The target is a head-tail adaptor, a type of protein that helps join a bacteriophage's head to its tail. The site considered here spans several strands, a short helical stretch and neighbouring loops, with acidic side chains scattered among hydrophobic ones.

Target sequence: MSTFTILKYDKTGKRNSLGQIIHDFQESSTFDGWIDFLGGEESNAQNAITADSTHIIITFETSLEISISDRVRFKDRDYEVTYVDNPMELDDHLEIFLKAVG

The binder is a nanobody of 125 residues, which starts as: EVQLVESGGGVVQPGRSLRLSCAASGFTLSNDFLHWVRQAPGKGLEWIGNIYLGGMIIYNPSLKSLVTISRDDSTNTLYLQMNSLRAEDTAIYYCARPGHYYDDGSGSHKTEYSWGKGTLVTVSS

Predicted structure:
């Protein structure tokens, strides 16, 4: 079981040279779960939109505030959230689909 | 066409073991993931567990000591081993394949879960 960090896009405490508030992905909260690969070698051959994801996280923290606008950081790598599923709407676990950023 | 066919159900005595099978066709099981779920008479669905693409298996914590999920890629079949069965384990047992998103240019869509017909397990003394 591993710990993951949620990154939320929000205003920073910084301004650019034009005085505009800079926005970026910032660490928000953490959660525990398990991470696994999604179909590695065959991801492009599947061509489904969900197959565009590279990883999945499973967590029992079903009240977690996470959406497709967020990112997840794990072991100094960032991932875009591509989909969040509550299987059969049973609220027993979440499946968080990820795409690696670079 | 995706098909899921559960089998192995029947009437068993309390304390016995039973192995259920889910034969999959229309997709490769090792490239996808399936849930085992059950529904007791007059109750809602209860998630049992899942095997994920990399072989990671996650169980409902309340059932973890009673069940084991395994997969045979050569026969494209998922298994549920149940031990020390109790009357409260009487239910219809299903395997279910989650839907997936696709974008056909008109917007994002999600296919529905594919469900088997289920196999009935009755634990009765």
């Amino acid at each position: 079981m591993s710990t993951f960090t949620i990154l939320k896009y929000d205003k920073t405490g910084k301004r650019n040279s034009l005085g505009q508030i800079i926005h970026d992905f910032q660490e928000s909260s953490t959660f525990d779960g398990w991470i696994d690969f999604l179909g590695g070698e065959e991801s492009n051959a599947q061509n489904a939109i969900t197959a565009d994801s590279t990883h999945i996280i499973i967590t029992f923290e079903t009240s977690l505030e996470i959406s497709i606008s967020d990112r997840v950081r794990f072991k100094d790598r960032d991932y875009e959230v591509t989909y969040v599923d509550n299987p059969m709407e049973l609220d027993d676990h979440l499946e968080i689909f990820l795409k690696a950023v670079g | 066409e995706v098909q899921l066919v559960e089998s192995g159900g029947g009437v068993v005595q309390p304390g016995r073991s039973l192995r259920l099978s889910c034969a999959a066709s229309g997709f490769t099981l090792s490239n996808d993931f399936l849930h085992w779920v059950r529904q007791a008479p007059g109750k809602g669905l209860e998630w049992i567990g899942n095997i994920y693409l990399g072989g990671m298996i996650i169980y409902n914590p309340s059932l973890k000591s009673l069940v084991t999920i395994s997969r045979d890629d050569s026969t494209n079949t998922l298994y549920l081993q149940m031990n020390s069965l109790r009357a409260e384990d009487t239910a219809i047992y299903y395997c279910a394949r989650p839907g997936h998103y696709y974008d056909d240019g008109s917007g994002s869509h999600k296919t529905e879960y594919s469900w088997g017909k289920g196999t009935l397990v009755t634990v009765s003394s």

Every structure and every effect on binding described here is predicted by computation, not measured. Residues are numbered sequentially along each chain, without an antibody numbering scheme. Each step makes one or two substitutions in the incumbent, the best design so far, and they are carried forward only if the variant ranks higher.

## Step 1: positions 102 and 103

Basically, Y to I at position 102 with D to T at position 103 moves predicted binding nowhere. In the binder's CDR3 loop, Y102 only grazes target I49, and D103 has no stable partner. Neither replacement holds a contact, so little seems to be at stake.

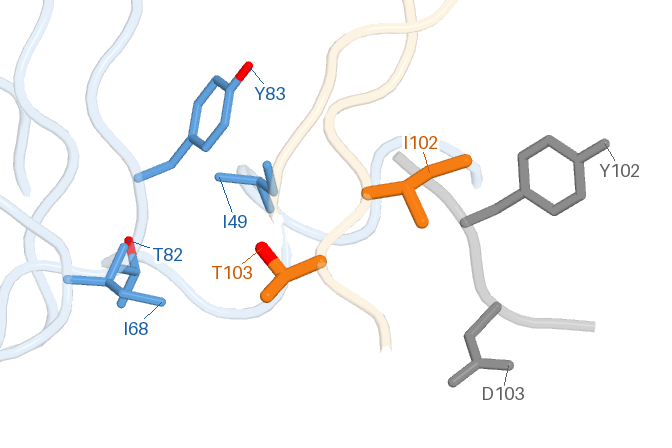
Y to I at position 102 and D to T at position 103, with old side chains gray, new ones orange, and target I49, I68, T82 and Y83 blue. Throughout, dashed lines are the polar contacts of just the one model drawn; a bond that most other predictions lack is treated as absent in the text.

## Step 2: positions 55 and 59

Given G to L at position 55 and Y to K at position 59, binding is expected to be essentially unaltered. Before and after, these CDR2 positions merely brush target D36 and F60, respectively.

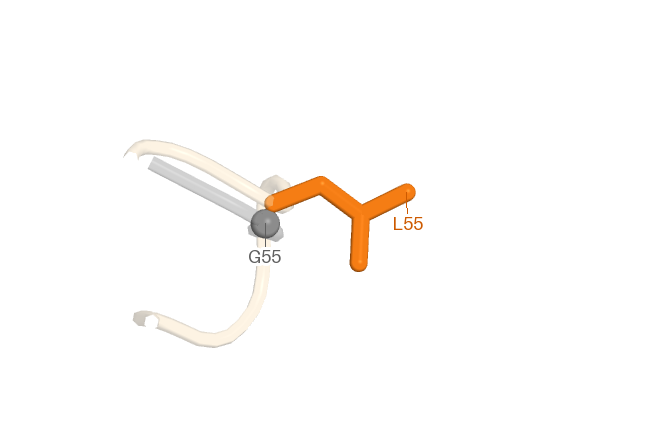
G to L at position 55, with no target residue near enough to draw.

## Step 3: positions 54 and 102

G to W at position 54 with Y to L at position 102: no real change in predicted binding. Position 54 trades a backbone hydrogen bond to target D36 for packing against target F37 and G39, perhaps an even exchange. Position 102 gives up only its faint contact with target I49.

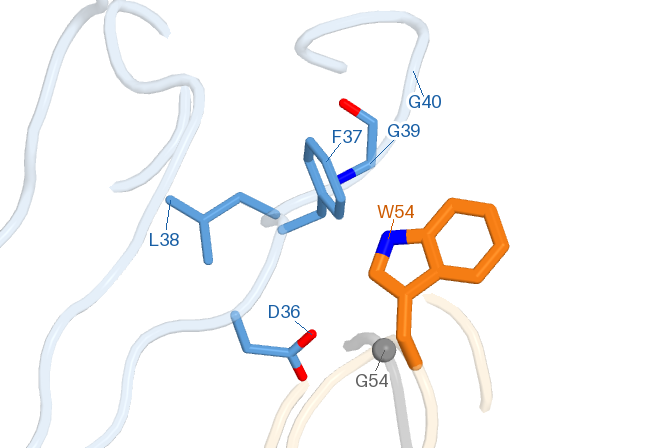
G to W at position 54, beside target D36, F37, L38 and G39.

## Step 4: positions 53 and 113

When L to I at position 53 and Y to H at position 113 enter the incumbent, modelled binding holds steady. Isoleucine rests on target L38 as leucine does. Histidine keeps the tyrosine's contact with target M88 but loses those with target P87 and D85, suggesting that the latter two are dispensable.

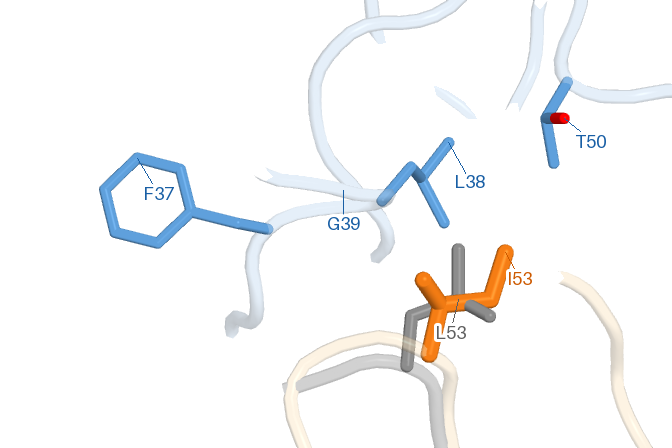
L to I at position 53, near target F37, L38, G39 and T50.

## Step 5: position 54

As a result of G to D at position 54, predicted affinity is neither gained nor lost. The backbone hydrogen bond to target D36 gives way to close contact between two acidic groups. Repulsion would ordinarily be costly, and the contacts do not explain the tolerance.

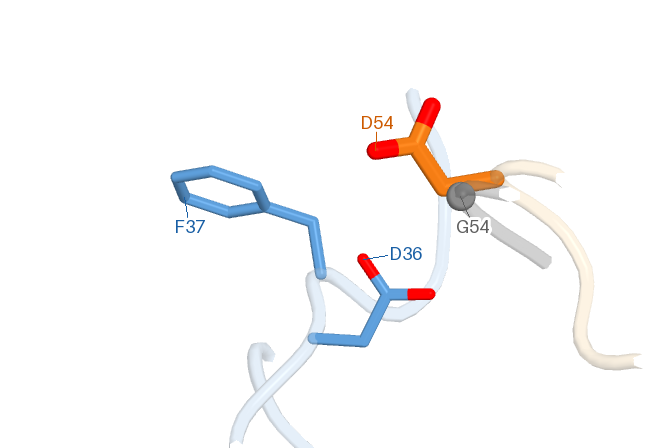
G to D at position 54, beside target D36 and F37.

## Step 6: positions 35 and 100

Here the binder carries H to F at position 35 and H to I at position 100, and it matches the incumbent in computed binding. Phenylalanine lies against target P87 and M88 as histidine does, one ring apparently serving for another. The new isoleucine only skims target N47 and A48.

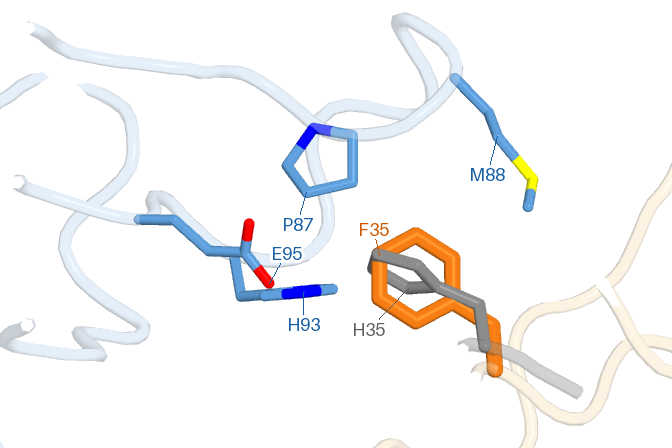
H to F at position 35, with target P87, M88, H93 and E95.

## Step 7: position 34

In essence, L to M at position 34 leaves predicted binding where it is. Neither side chain at this CDR1 position makes lasting contact with the target. Hydrogen bonds appear nearby, from binder H35 to target E95 and binder N50 to target H93, without evident benefit.

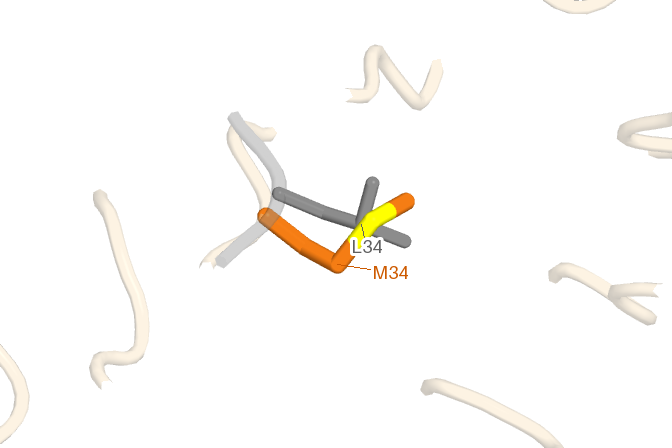
L to M at position 34, with no target residue within drawing range.

## Step 8: positions 52 and 102

Given Y to K at position 52 and Y to L at position 102, binding is expected to diminish. Binder Y52 covers target I56, I58 and E95 and hydrogen-bonds to that glutamate. Lysine forms a salt bridge there but keeps only the packing against target I58. Since L102 is tolerated in step 3, the missing ring is the likelier cause: complementary charge seems a poor exchange for its broad surface.

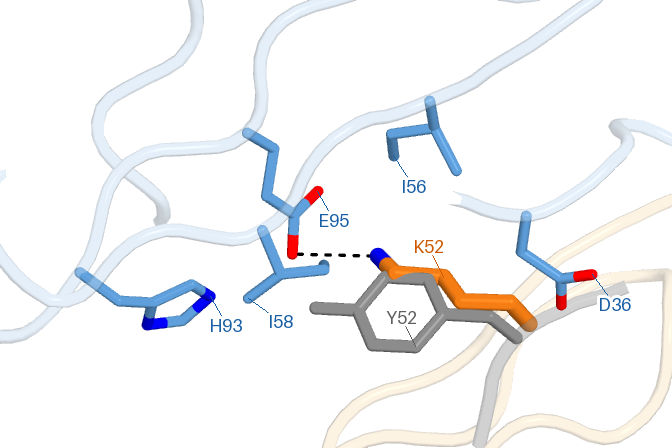
Y to K at position 52, among target D36, I56, I58, H93 and E95.

## Step 9: positions 52 and 101

Y to F at position 52 with Y to Q at position 101: a worse binder, by prediction. Lacking the hydroxyl, phenylalanine cannot hydrogen-bond to target E95, and it settles against target D36 and I58. Glutamine stays on target Y83 but exchanges target I49 for T50. Either substitution could be responsible.

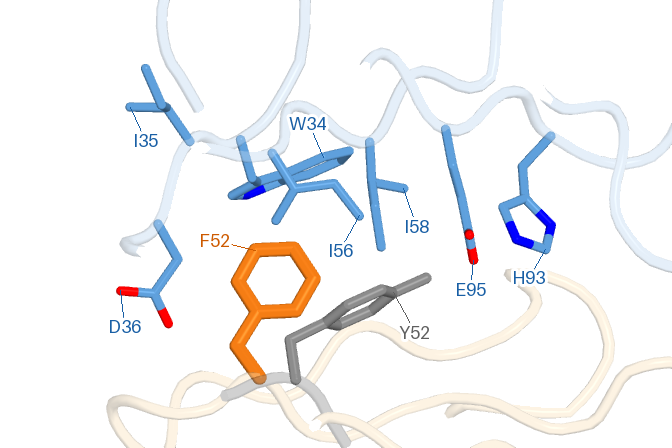
Y to F at position 52, with target D36, I56, I58 and E95 among its neighbours.

## Step 10: positions 54 and 109

When G to S at position 54 and H to W at position 109 are introduced, predicted binding improves, and this variant becomes the incumbent. Serine keeps the backbone hydrogen bond to target D36 and adds another through its hydroxyl. Where histidine has no stable partner, tryptophan spreads its large ring over target I49 and Y83, and binder T111 gains a backbone hydrogen bond to that tyrosine. Both substitutions plausibly help, but their shares cannot be separated.

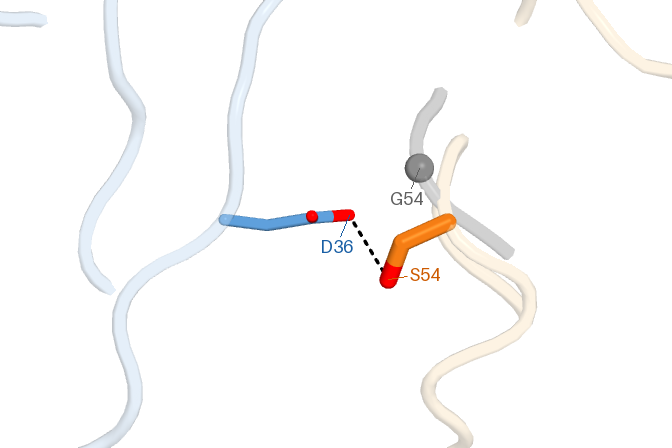
G to S at position 54, beside target D36.

## Step 11: position 111

With T to I at position 111, computed affinity is neither gained nor lost. Threonine's hydrogen bonds to target Y83 and D85 give way to packing on target I49 and D85, while binder W109 loses contact with target Y83. The gains and losses may cancel.

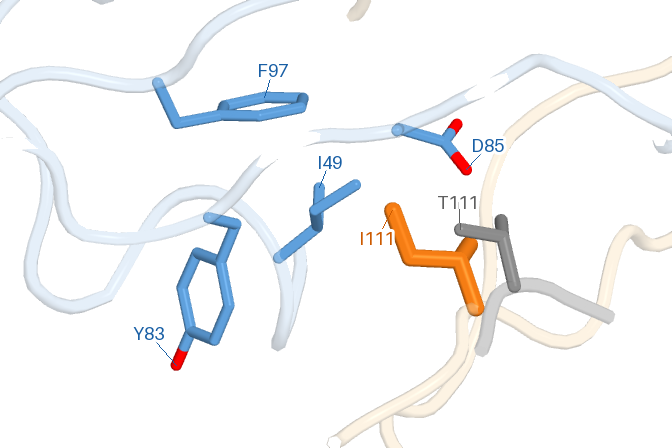
T to I at position 111, near target I49, Y83, D85 and F97.

## Step 12: position 97

This variant carries R to K at position 97 and roughly equals the incumbent in predicted binding. The positive charge is conserved, and only a glancing contact with target N44 disappears.

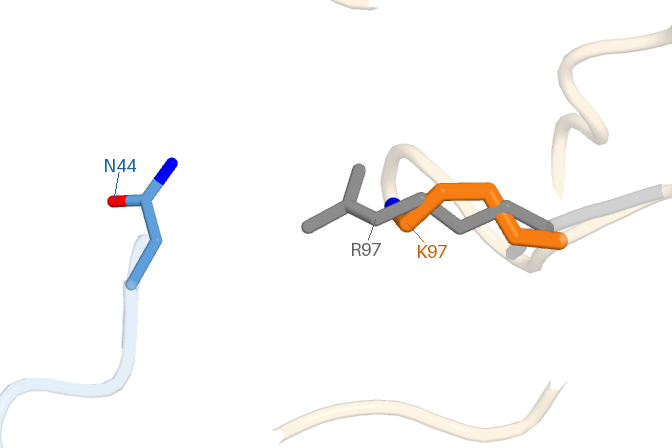
R to K at position 97, near target N44.

## Step 13: positions 101 and 109

Basically, Y to F at position 101 with W to L at position 109 pushes modelled binding neither up nor down. Phenylalanine keeps target Y83 and shifts from target N47 and T50 to A48 and I49. Leucine scarcely reaches target Y83 and leaves target I49, which binder T111 now also covers. Neighbours may be compensating, or the tryptophan may matter less than its contacts suggest.

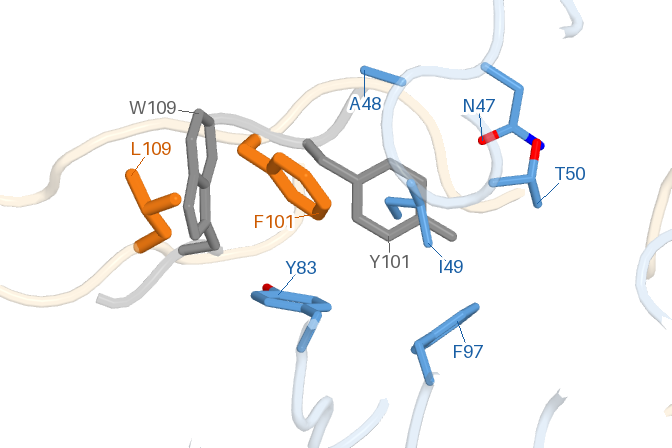
Y to F at position 101 and W to L at position 109, with target N47, A48, I49, T50 and Y83.

## Step 14: positions 58 and 109

Given I to W at position 58 and W to L at position 109, the expectation is weaker binding. The binder's I58 fits against a hydrophobic patch formed by the target's W34, I58 and F60. Tryptophan loses target F60, and nearby binder S54 and M56 each lose a contact. Leucine at 109 retains target Y83 and is tolerated in step 13, so excess bulk at 58 is the more probable cause.

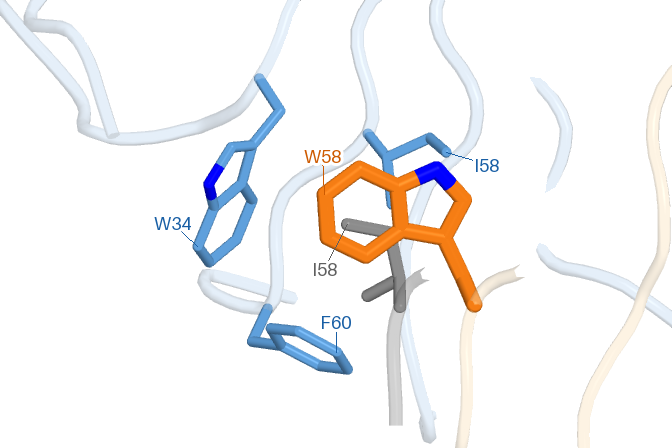
I to W at position 58, against target W34, I58 and F60.

## Step 15: positions 56 and 58

M to Y at position 56 with I to G at position 58: a far worse binder in the prediction. Tyrosine keeps methionine's contact with target W34 but not with target D36. Glycine, having no side chain, abandons the hydrophobic patch entirely. That loss probably weighs heavily, although neither substitution is tested alone.

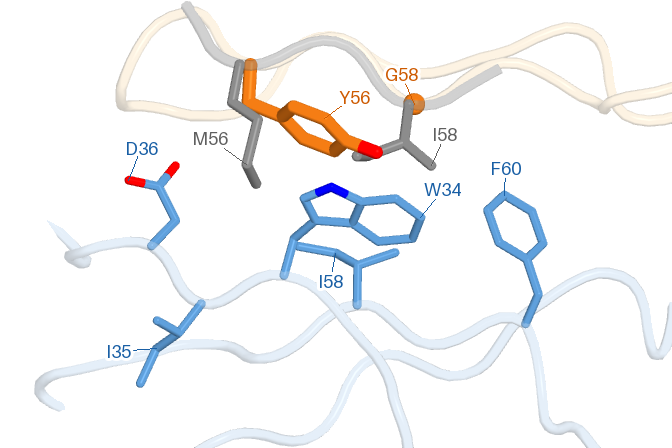
M to Y at position 56 and I to G at position 58, with target W34, I35, D36, I58 and F60.

## Step 16: positions 32 and 34

When D to Y at position 32 and L to M at position 34 enter the incumbent, computed binding improves, and both are carried forward. Aspartate hardly reaches target N44, whereas tyrosine lays its larger, uncharged side chain against target A48. Methionine again makes no lasting contact and is neutral alone in step 7, which points to the tyrosine.

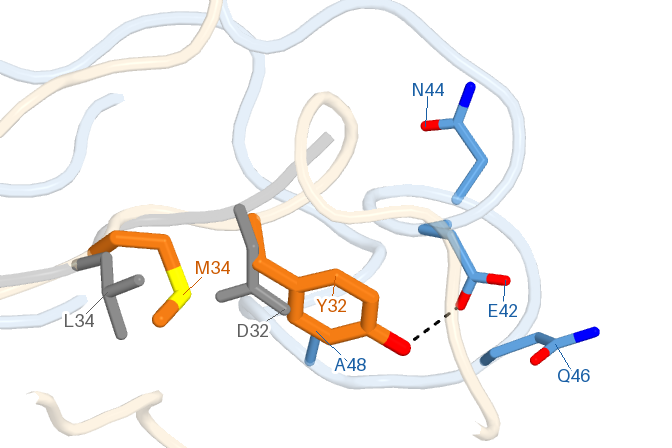
D to Y at position 32 and L to M at position 34, with target E42, N44, Q46 and A48.

## Step 17: positions 101 and 113

As a result of Y to R at position 101 and Y to G at position 113, predicted affinity is lost. In the incumbent, Y101 touches target A48, I49, Y83, D85 and F97; arginine keeps only Y83 of these, adding a hydrogen bond to it. Glycine gives up target M88, and the binder shifts on the target. Removing either ring could contribute.

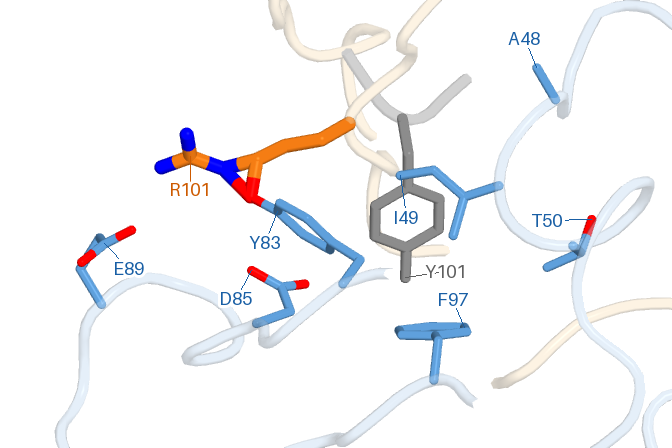
Y to R at position 101, near target A48, I49, Y83, D85 and F97.

## Step 18: positions 52 and 113

Here the binder carries Y to H at position 52 and Y to L at position 113, and it falls far short of the incumbent in predicted binding. The original Y52 engages target I56, I58 and E95, and binder Y113 rests on target M88. The variant cannot be placed reliably on the target, so its contacts offer no explanation.

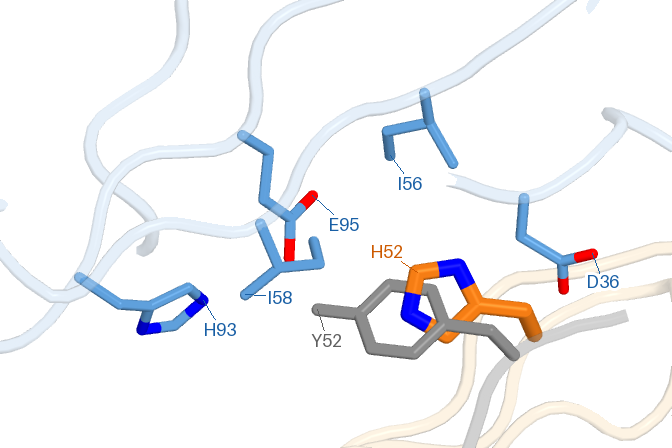
Y to H at position 52, drawn with target D36, I56, I58, H93 and E95.

## Step 19: position 99

Put simply, G to N at position 99 pushes predicted binding upward, giving a new incumbent. Glycine only brushes target A48, and asparagine has no stable target partner, so direct contact does not explain the gain. Binder T111 picks up hydrogen bonds to target Y83 and D85 as binder Y101 leaves the latter. Replacing a flexible glycine may favor a better-fitting shape of CDR3.

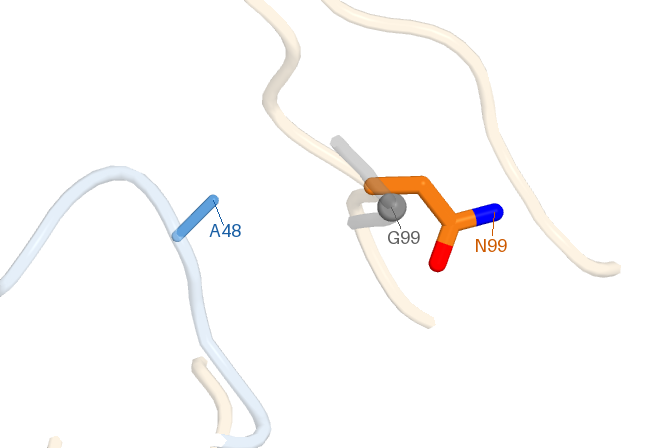
G to N at position 99, near target A48.

## The final design and its interface

The best design overall is that of step 19, whose predicted binding is far better than the start's. It carries D to Y at position 32, L to M at position 34, G to S at position 54, G to N at position 99 and H to W at position 109.

Final sequence: EVQLVESGGGVVQPGRSLRLSCAASGFTLSNYFMHWVRQAPGKGLEWIGNIYLSGMIIYNPSLKSLVTISRDDSTNTLYLQMNSLRAEDTAIYYCARPNHYYDDGSGSWKTEYSWGKGTLVTVSS

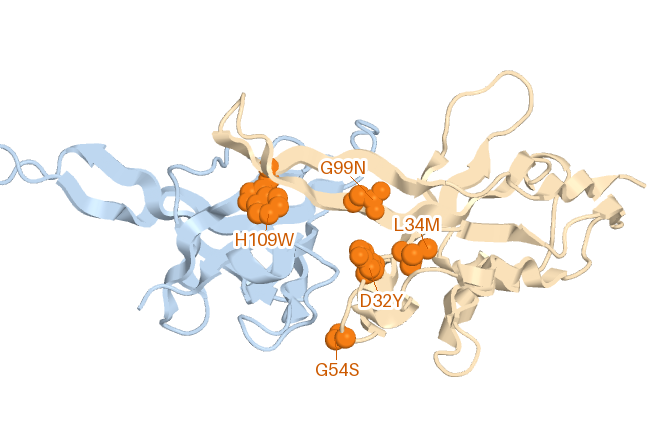
The whole final complex, with the target pale blue, the binder pale orange and the side chains that differ from the start as orange spheres.

The predictions favor a CDR2 closely fitted to the target's strands. Binder position 52 is best served by tyrosine, whose ring covers target I56 and I58 while its hydroxyl reaches target E95. Binder position 58 suits a medium-sized hydrophobic side chain such as isoleucine, supported by methionine at 56. Serine at 54 offers a hydrogen bond to target D36, though this position is permissive.

Around the target's helical stretch and adjoining loop, the predictions favor aromatic surface. In the final complex, binder Y32 lies against target Q46 and N47, and binder W109 covers target A48, I49 and Y83 while hydrogen-bonding to target D52. Asparagine at binder position 99 appears to help indirectly. Target M88 is enclosed by binder H35, V37, Y113 and W115, and framework residues L45, W47 and P61 extend the binder's footprint.

The changes to avoid are replacing the tyrosine at 52, making 58 very large or very small, and removing the rings at 101 and 113, although each warning rests on paired substitutions and binder Y101 is not among the final contacts. An added salt bridge or hydrogen bond does not by itself promise a gain. The predictions favor polar contacts that come with the hydrophobic packing left intact.